Biochemist: How does a small protein grip a surface that mixes greasy side chains, charges and exposed backbone, when every polar group it buries must give up water? That is the problem posed by a cysteine-rich stretch of makorin (MKRN), an E3 ubiquitin-protein ligase from Arabidopsis thaliana.

The target is: MSDRILCKFFVHGSCLKGENCEFSHDSKDPPNNVCTFYQKRICLYGSRCRYDHVRAASNLPLSSDSESLDRSISTTPSRHLQQQGDNNDGDKSSNVYCIHPREYPICSFAAAGDCPRGNQCPHMHGDLCNTCGKKCLHPFRPEEREEHTKECEKKQKHIEALKQSQDIECSVCLDRILSKATPGERKFGLLTECDHPFCIQCIRNWRSSAPVSGMDVNSTLRACPICRKLSYFVVPSVVWYSSPEEKKEIIDIYKAKLRSIDCKHFNFGNGNCPFGASCFYKHAYSDGHLEEVVLRHLGSQEGETVITDSIRLSEFLGGLQIF

The starting minibinder is: SKVTIRVTVEGDPEELERIALALRYLARELGLKVEVRIETDGKTITVRVEGSPEEVEFFLLLLEILAEKYGAKVTVEIEES

Modelled complex:
Amino acid sequence: MSDRILCKFFVHGSCLKGENCEFSHDSKDPPNNVCTFYQKRICLYGSRCRYDHVRAASNLPLSSDSESLDRSISTTPSRHLQQQGDNNDGDKSSNVYCIHPREYPICSFAAAGDCPRGNQCPHMHGDLCNTCGKKCLHPFRPEEREEHTKECEKKQKHIEALKQSQDIECSVCLDRILSKATPGERKFGLLTECDHPFCIQCIRNWRSSAPVSGMDVNSTLRACPICRKLSYFVVPSVVWYSSPEEKKEIIDIYKAKLRSIDCKHFNFGNGNCPFGASCFYKHAYSDGHLEEVVLRHLGSQEGETVITDSIRLSEFLGGLQIF
Amino acid sequence: SKVTIRVTVEGDPEELERIALALRYLARELGLKVEVRIETDGKTITVRVEGSPEEVEFFLLLLEILAEKYGAKVTVEIEES
Repeated sequence: MSDRILCKFFVHGSCLKGENCEFSHDSKDPPNNVCTFYQKRICLYGSRCRYDHVRAASNLPLSSDSESLDRSISTTPSRHLQQQGDNNDGDKSSNVYCIHPREYPICSFAAAGDCPRGNQCPHMHGDLCNTCGKKCLHPFRPEEREEHTKECEKKQKHIEALKQSQDIECSVCLDRILSKATPGERKFGLLTECDHPFCIQCIRNWRSSAPVSGMDVNSTLRACPICRKLSYFVVPSVVWYSSPEEKKEIIDIYKAKLRSIDCKHFNFGNGNCPFGASCFYKHAYSDGHLEEVVLRHLGSQEGETVITDSIRLSEFLGGLQIF
Repeated sequence: SKVTIRVTVEGDPEELERIALALRYLARELGLKVEVRIETDGKTITVRVEGSPEEVEFFLLLLEILAEKYGAKVTVEIEES
């Protein structure tokens, strides 16, 4: 039983109360602020903890609290160690039980971008997020740090993509695509097989143009107006890409959206889709299992999925046997 | 997320009935809301299509190829609803 608790201001040479101090100035007296979370090996504050990290007298980690025979350990995060002693001085609050570091809130002003108190703020400031420049990363909540970092980087990539997209001009009309009058006009029409930028309207008009007599309709309509590479689909997007990886992401997101929609031509296995393995829609049978992708043997020997270079509407209509 | 377009198809009166029949069939197979009407001049089909942008784009590609097969002229307008 200890009747006195060591004054930590005395230990640091900063106690102003001298002989009138309510705490012991005898360095032999034990401190009262032992961290119970450290005793259980779950304190995450490390050197930032306000409580003393004192190991049990036993040789082994506290695999259980049943070793309470060690009286040298105060296991109290005392919830009410000195609350009844509300000593008007306020300094006694530093002797409260250990609050686990994860439970400390960060300063909301610093997290929002700027704390008016600066270095004199009494609240914990979060770690700096290098992406948004705000002190919003809680030092002891790694799950929140990871979630913010992931969302912040995603948001920043989208903002950067929008900025880079502002100056992109359509290869046909030469207008800046994102400067068009309506939201429906402010879309790119991506071609999967080339990197020429088009506004959605110009590439749609190109694909709807009447071909010169005697030309193959699919080779004219589905070819890029600039480089003549065939692309089976136009992928709409509100942003342009700056890398092949970003292009693939845009295409994959669009495919994933369409793959949630059952293909009407496949019709749960009862129909024939003119796009086959190249179709972006879902090819599921009525029991829910997906069609196995079968490569079409149109001269490819490389073992990749081969997309048919063209699909004519006349071939499609002939397969329907309605005309 | 849905768009509505109006398509005007001008062509040979003898082929317009075939075009109209094909368009109604394609709309049924694609599950699109399509209204096909042969106008009183007998030379024009008006088509109104409602669907997702992707579905409408696919229909327009099919319509363009069908119209080329029958020598028809196609004009497309975006309707704001």

Structural biologist: All the structures and binding outcomes we discuss are computed, and none is measured. The starting binder has no reliably predicted pose. It has 81 residues, and every residue we name with a higher number is the target's.

Biochemist: Take Y25F+E68K, in helices 1 and 2, where neither residue has a defined partner. Keep or toss, binding-wise?

Structural biologist: Either. Predicted binding is equally poor, with no settled pose to interpret. The start remains our baseline, the best design so far, from which each mutant is made.

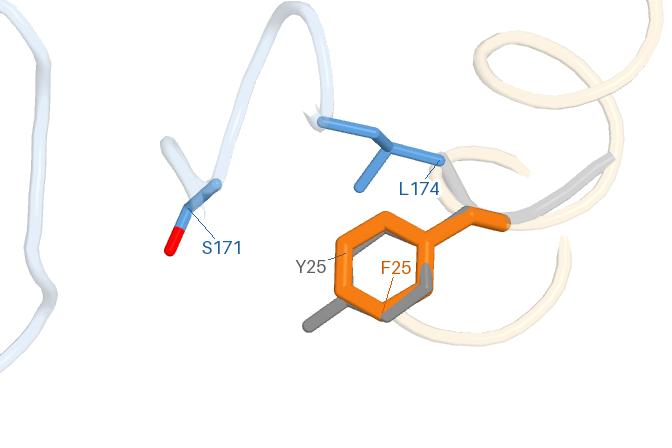
Y25F near target S171 and L174, with the old binder overlaid on the new pose, the old side chain gray, the new one orange and target residues blue. Only one of the repeated predictions is pictured each time, with dashes for its possible hydrogen bonds; some don't hold up in repeat predictions, and the text doesn't count them.

Biochemist: How does E57A, at a helix 2 position also without defined contacts, alter recognition of the target?

Structural biologist: Modelled recognition is just as poor. Removing this charge yields no dependable pose, so the baseline stays.

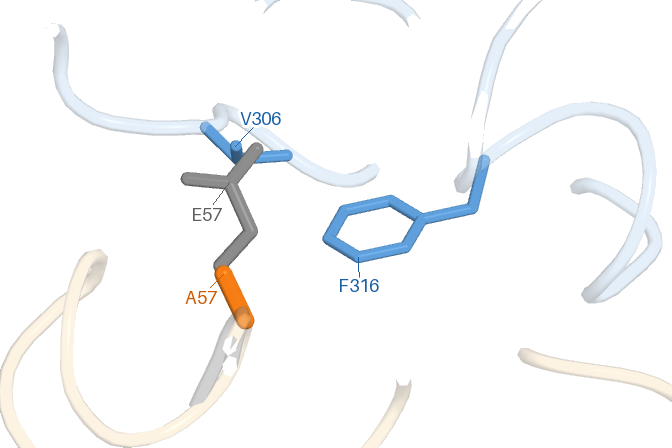
E57A near target V306 and F316, with the old binder overlaid on the new pose.

Biochemist: Neighbouring F58 has no established partner either. Does F58W make this a weaker binder?

Structural biologist: No, a far stronger one in the predictions, and it becomes the baseline. A defined pose appears, with W58 against target W206, T220, P225 and R228, hydrogen-bonding to the P225 backbone. Tryptophan probably suits this spot because it offers a broader ring and an NH donor that phenylalanine lacks.

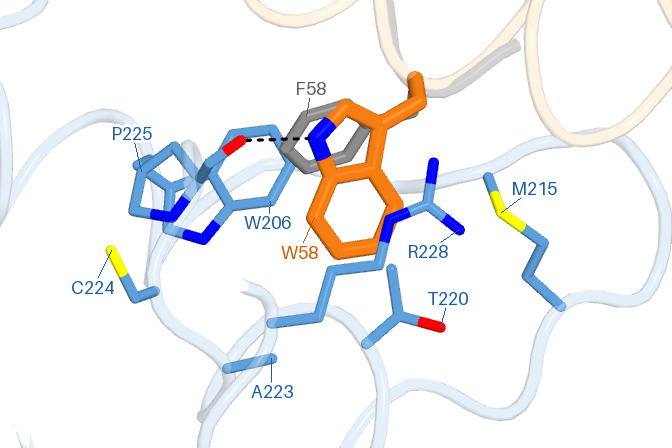
F58W among target W206, T220, P225 and R228, with the old binder overlaid on the new pose.

Biochemist: I65, in helix 2, rests against target N205 and W206. I65V: keep or toss?

Structural biologist: Either. Predicted binding is about the same, so I65 stays. Valine retains both partners and adds C202, while binder E54 loses M215 and W58 loses T220. A slightly smaller branched side chain seems tolerated.

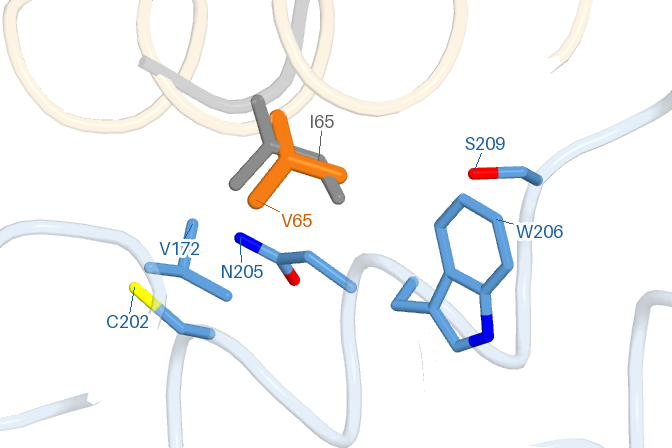
I65V beside target C202, N205 and W206.

Biochemist: R18, in helix 1, forms a salt bridge with target D175, and W58 sits against W206 and P225. How does R18K+W58L alter recognition?

Structural biologist: Predicted recognition worsens sharply, the pose becomes uncertain, and the mutant is dropped. Lysine keeps the charge, whereas leucine loses both ring and donor, so I suspect W58L, though neither edit is isolated.

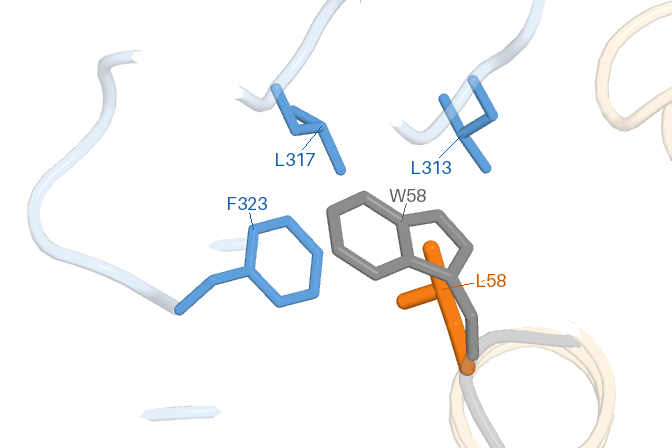
W58L near target L313, L317 and F323, with the old binder overlaid on the new pose.

Biochemist: On this baseline, Y25 lies against target S171 and L174, and E68 has no lasting contact. Does Y25F+E68K weaken binding here?

Structural biologist: No, it is predicted to strengthen it slightly, and both edits carry forward. F25 keeps the same partners and K68 finds none, so contacts don't explain the gain. The pair did nothing for the starting design, perhaps because a small benefit needs an established pose.

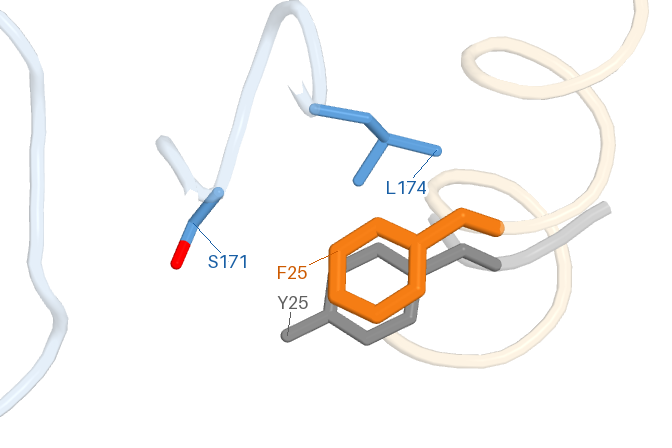
Y25F beside target S171 and L174.

Biochemist: In helix 1, L21 grazes target L174, and A22 meets C173 and L174. E79, in strand 4, has no regular partner. L21R+A22S+E79I: keep or toss?

Structural biologist: Either. Computed binding hardly moves, and the baseline stands. R21 forms a salt bridge with E169, S22 hydrogen-bonds to the V172 and C173 backbone, and I79 stays unengaged. Binder P53 gains contacts while E57 loses some. The new polar bonds may only repay the cost of shedding water.

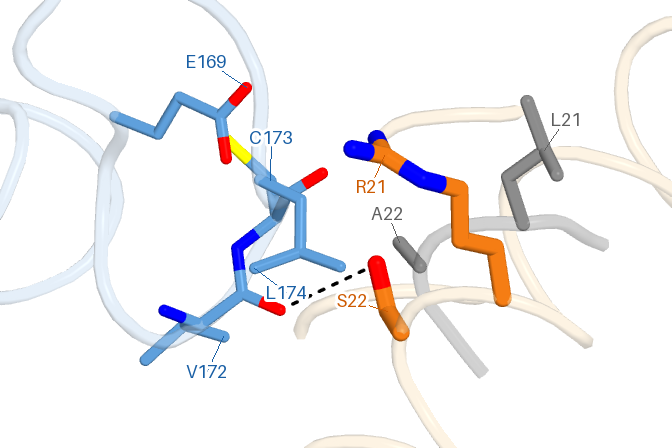
A22S and L21R near target E169, V172, C173 and L174.

Biochemist: Next is A22S+E29K+R37T+L61M. Besides A22's contacts, E29 in helix 1 touches target I226, and L61 in helix 2 touches W206 and P211. R37, in strand 2, has no partner. How does recognition change?

Structural biologist: It is essentially unchanged in the model, so none carries forward. S22 bonds to the C173 backbone, K29 loses I226, T37 stays free and M61 keeps only W206. Elsewhere, binder E55 pairs with R228, but L62 loses P225. Gains and losses may cancel.

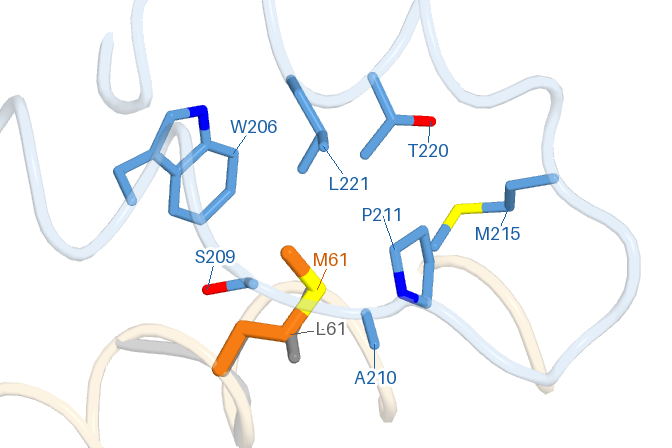
L61M near target W206, S209 and P211.

Biochemist: Does A22S+K73E make a weaker binder? A22 sits on C173 and L174, while K73, in strand 4, makes no stable contact.

Structural biologist: No, expected binding is about the same, and the baseline holds. S22 again bonds to target backbone and E73 pairs with R312, but the pose shifts and binder Y70 loses its hydrogen bond to D175. None of these serine mutants turns extra bonds into a clear gain.

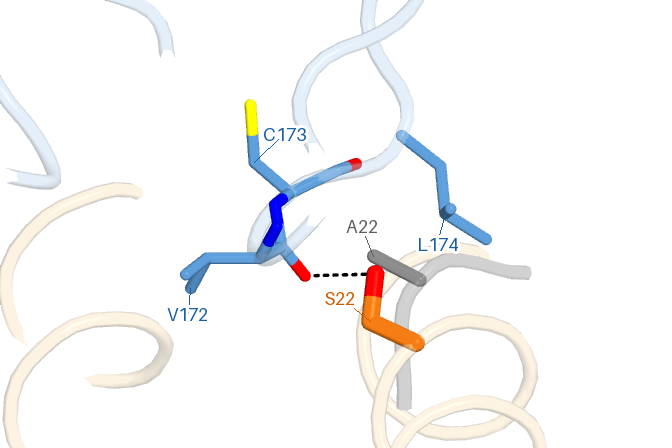
A22S beside target V172, C173 and L174.

Biochemist: E17, in helix 1, has no consistent target partner. E17K: keep or toss?

Structural biologist: Either. Predicted binding is practically unaffected, so E17 stays. Despite some contact changes elsewhere, lysine finds no partner either, which probably explains why reversing the charge matters little.

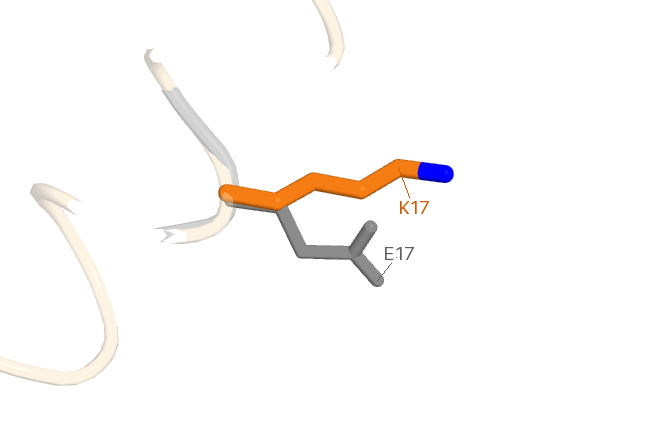
E17K, with no target residue close enough to draw.

Biochemist: L21 only brushes target L174, and neither L60, in helix 2, nor E79 holds a contact. How does L21R+L60R+E79I alter recognition?

Structural biologist: Computed recognition is much the same, leaving the baseline in place. R21 leans on L174, R60 skims A210 and V212, and I79 remains free. Binder E57 loses its contacts with P211 and S213, possibly offsetting these modest additions.

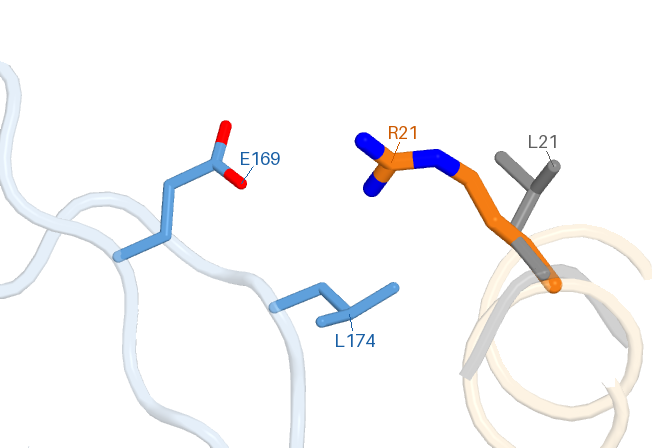
L21R near target E169 and L174.

Biochemist: L61 lies against target W206 and P211, while L60 and K68 lack firm partners. Does L60R+L61M+K68R weaken binding?

Structural biologist: No, predicted binding is slightly stronger, and this becomes the baseline. M61 keeps both partners, R60 grazes A210, and R68 grazes N205. Binder I65 gains C202, while E57 loses P211 and S213. Flexible methionine may fit better, but no edit earns individual credit, and L60R and L61M each appeared in neutral mutants.

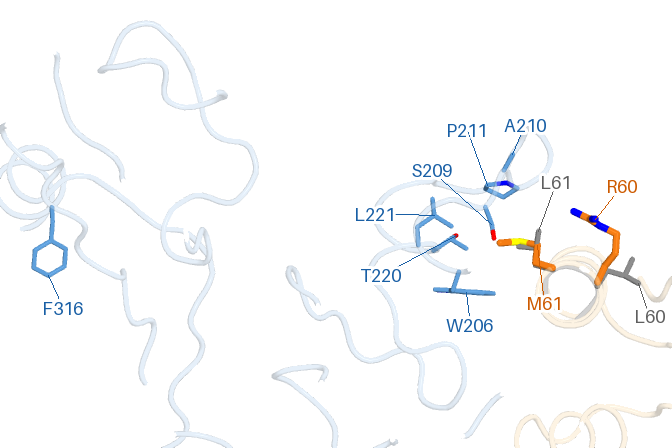
L61M and L60R near target W206, A210 and P211.

Biochemist: M61 now touches W206 and P211. M61Y: keep or toss?

Structural biologist: Toss; modelled binding worsens greatly. Tyrosine keeps W206 but trades P211 for S209. Binder E54 loses its salt bridge to R228, and E57 loses its hold on V212. The bulky, rigid ring probably fits badly and disturbs nearby contacts.

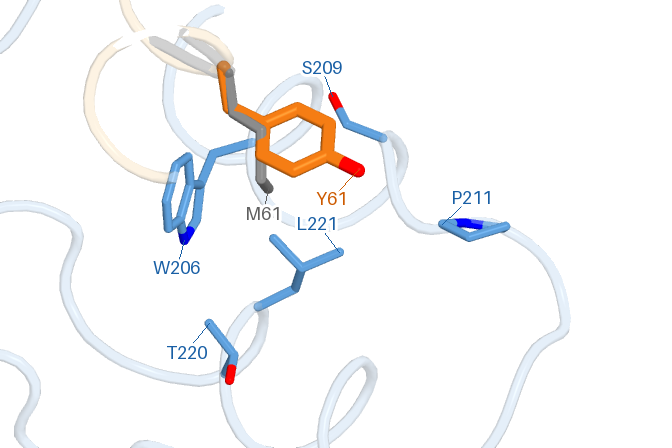
M61Y beside target W206, S209 and P211.

Biochemist: In helix 2, E57 bonds to the target's V212 backbone and touches M215, W58 nestles against W206, A223 and P225, and L66 meets V172 and C173. How does E57L+W58I+L66W alter recognition?

Structural biologist: Predicted recognition is far worse, with no trustworthy pose, so the mutant is discarded. Two hydrogen-bonding side chains disappear, and W66 may crowd its neighbours. Losing W58 is a plausible cause, but the effects cannot be separated.

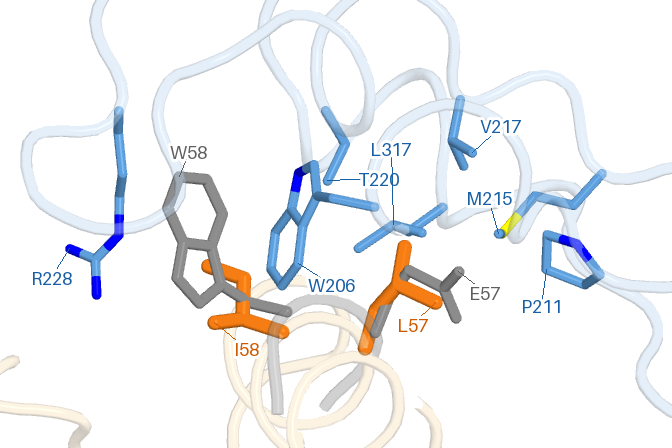
W58I and E57L near target W206, M215, T220 and R228, with the old binder overlaid on the new pose.

Biochemist: Which design comes out best overall?

Structural biologist: The one carrying Y25F+F58W+L60R+L61M+E68R relative to the start. It has a confidently modelled interface and far better predicted binding.

Its sequence is: SKVTIRVTVEGDPEELERIALALRFLARELGLKVEVRIETDGKTITVRVEGSPEEVEWFRMLLEILARKYGAKVTVEIEES

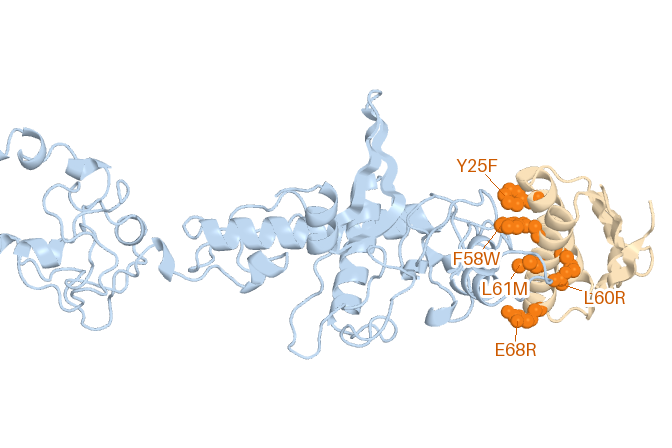
The final complex, with the target pale blue, the binder pale orange and side chains that differ from the start as orange spheres.

Biochemist: So what does this target want from a binder?

Structural biologist: Above all, the predictions favour tryptophan at binder position 58, lying against target W206 and P225 and donating a hydrogen bond to the backbone. Along helix 2 they favour nonaromatic, hydrophobic side chains: methionine or leucine at 61, isoleucine or valine at 65, with L62 and L66 covering target V172. From helix 1, L21, small A22 and aromatic F25 gather around target L174.

Polar contacts complete the modelled interface. Binder R18, K69 and Y70 engage target D175, E54 pairs with R228, and E57 bonds to the V212 backbone, though their individual contributions are unresolved. The predictions argue against tyrosine at 61, against combinations that swap W58 for an aliphatic residue, and against assuming that an extra salt bridge or hydrogen bond means tighter binding.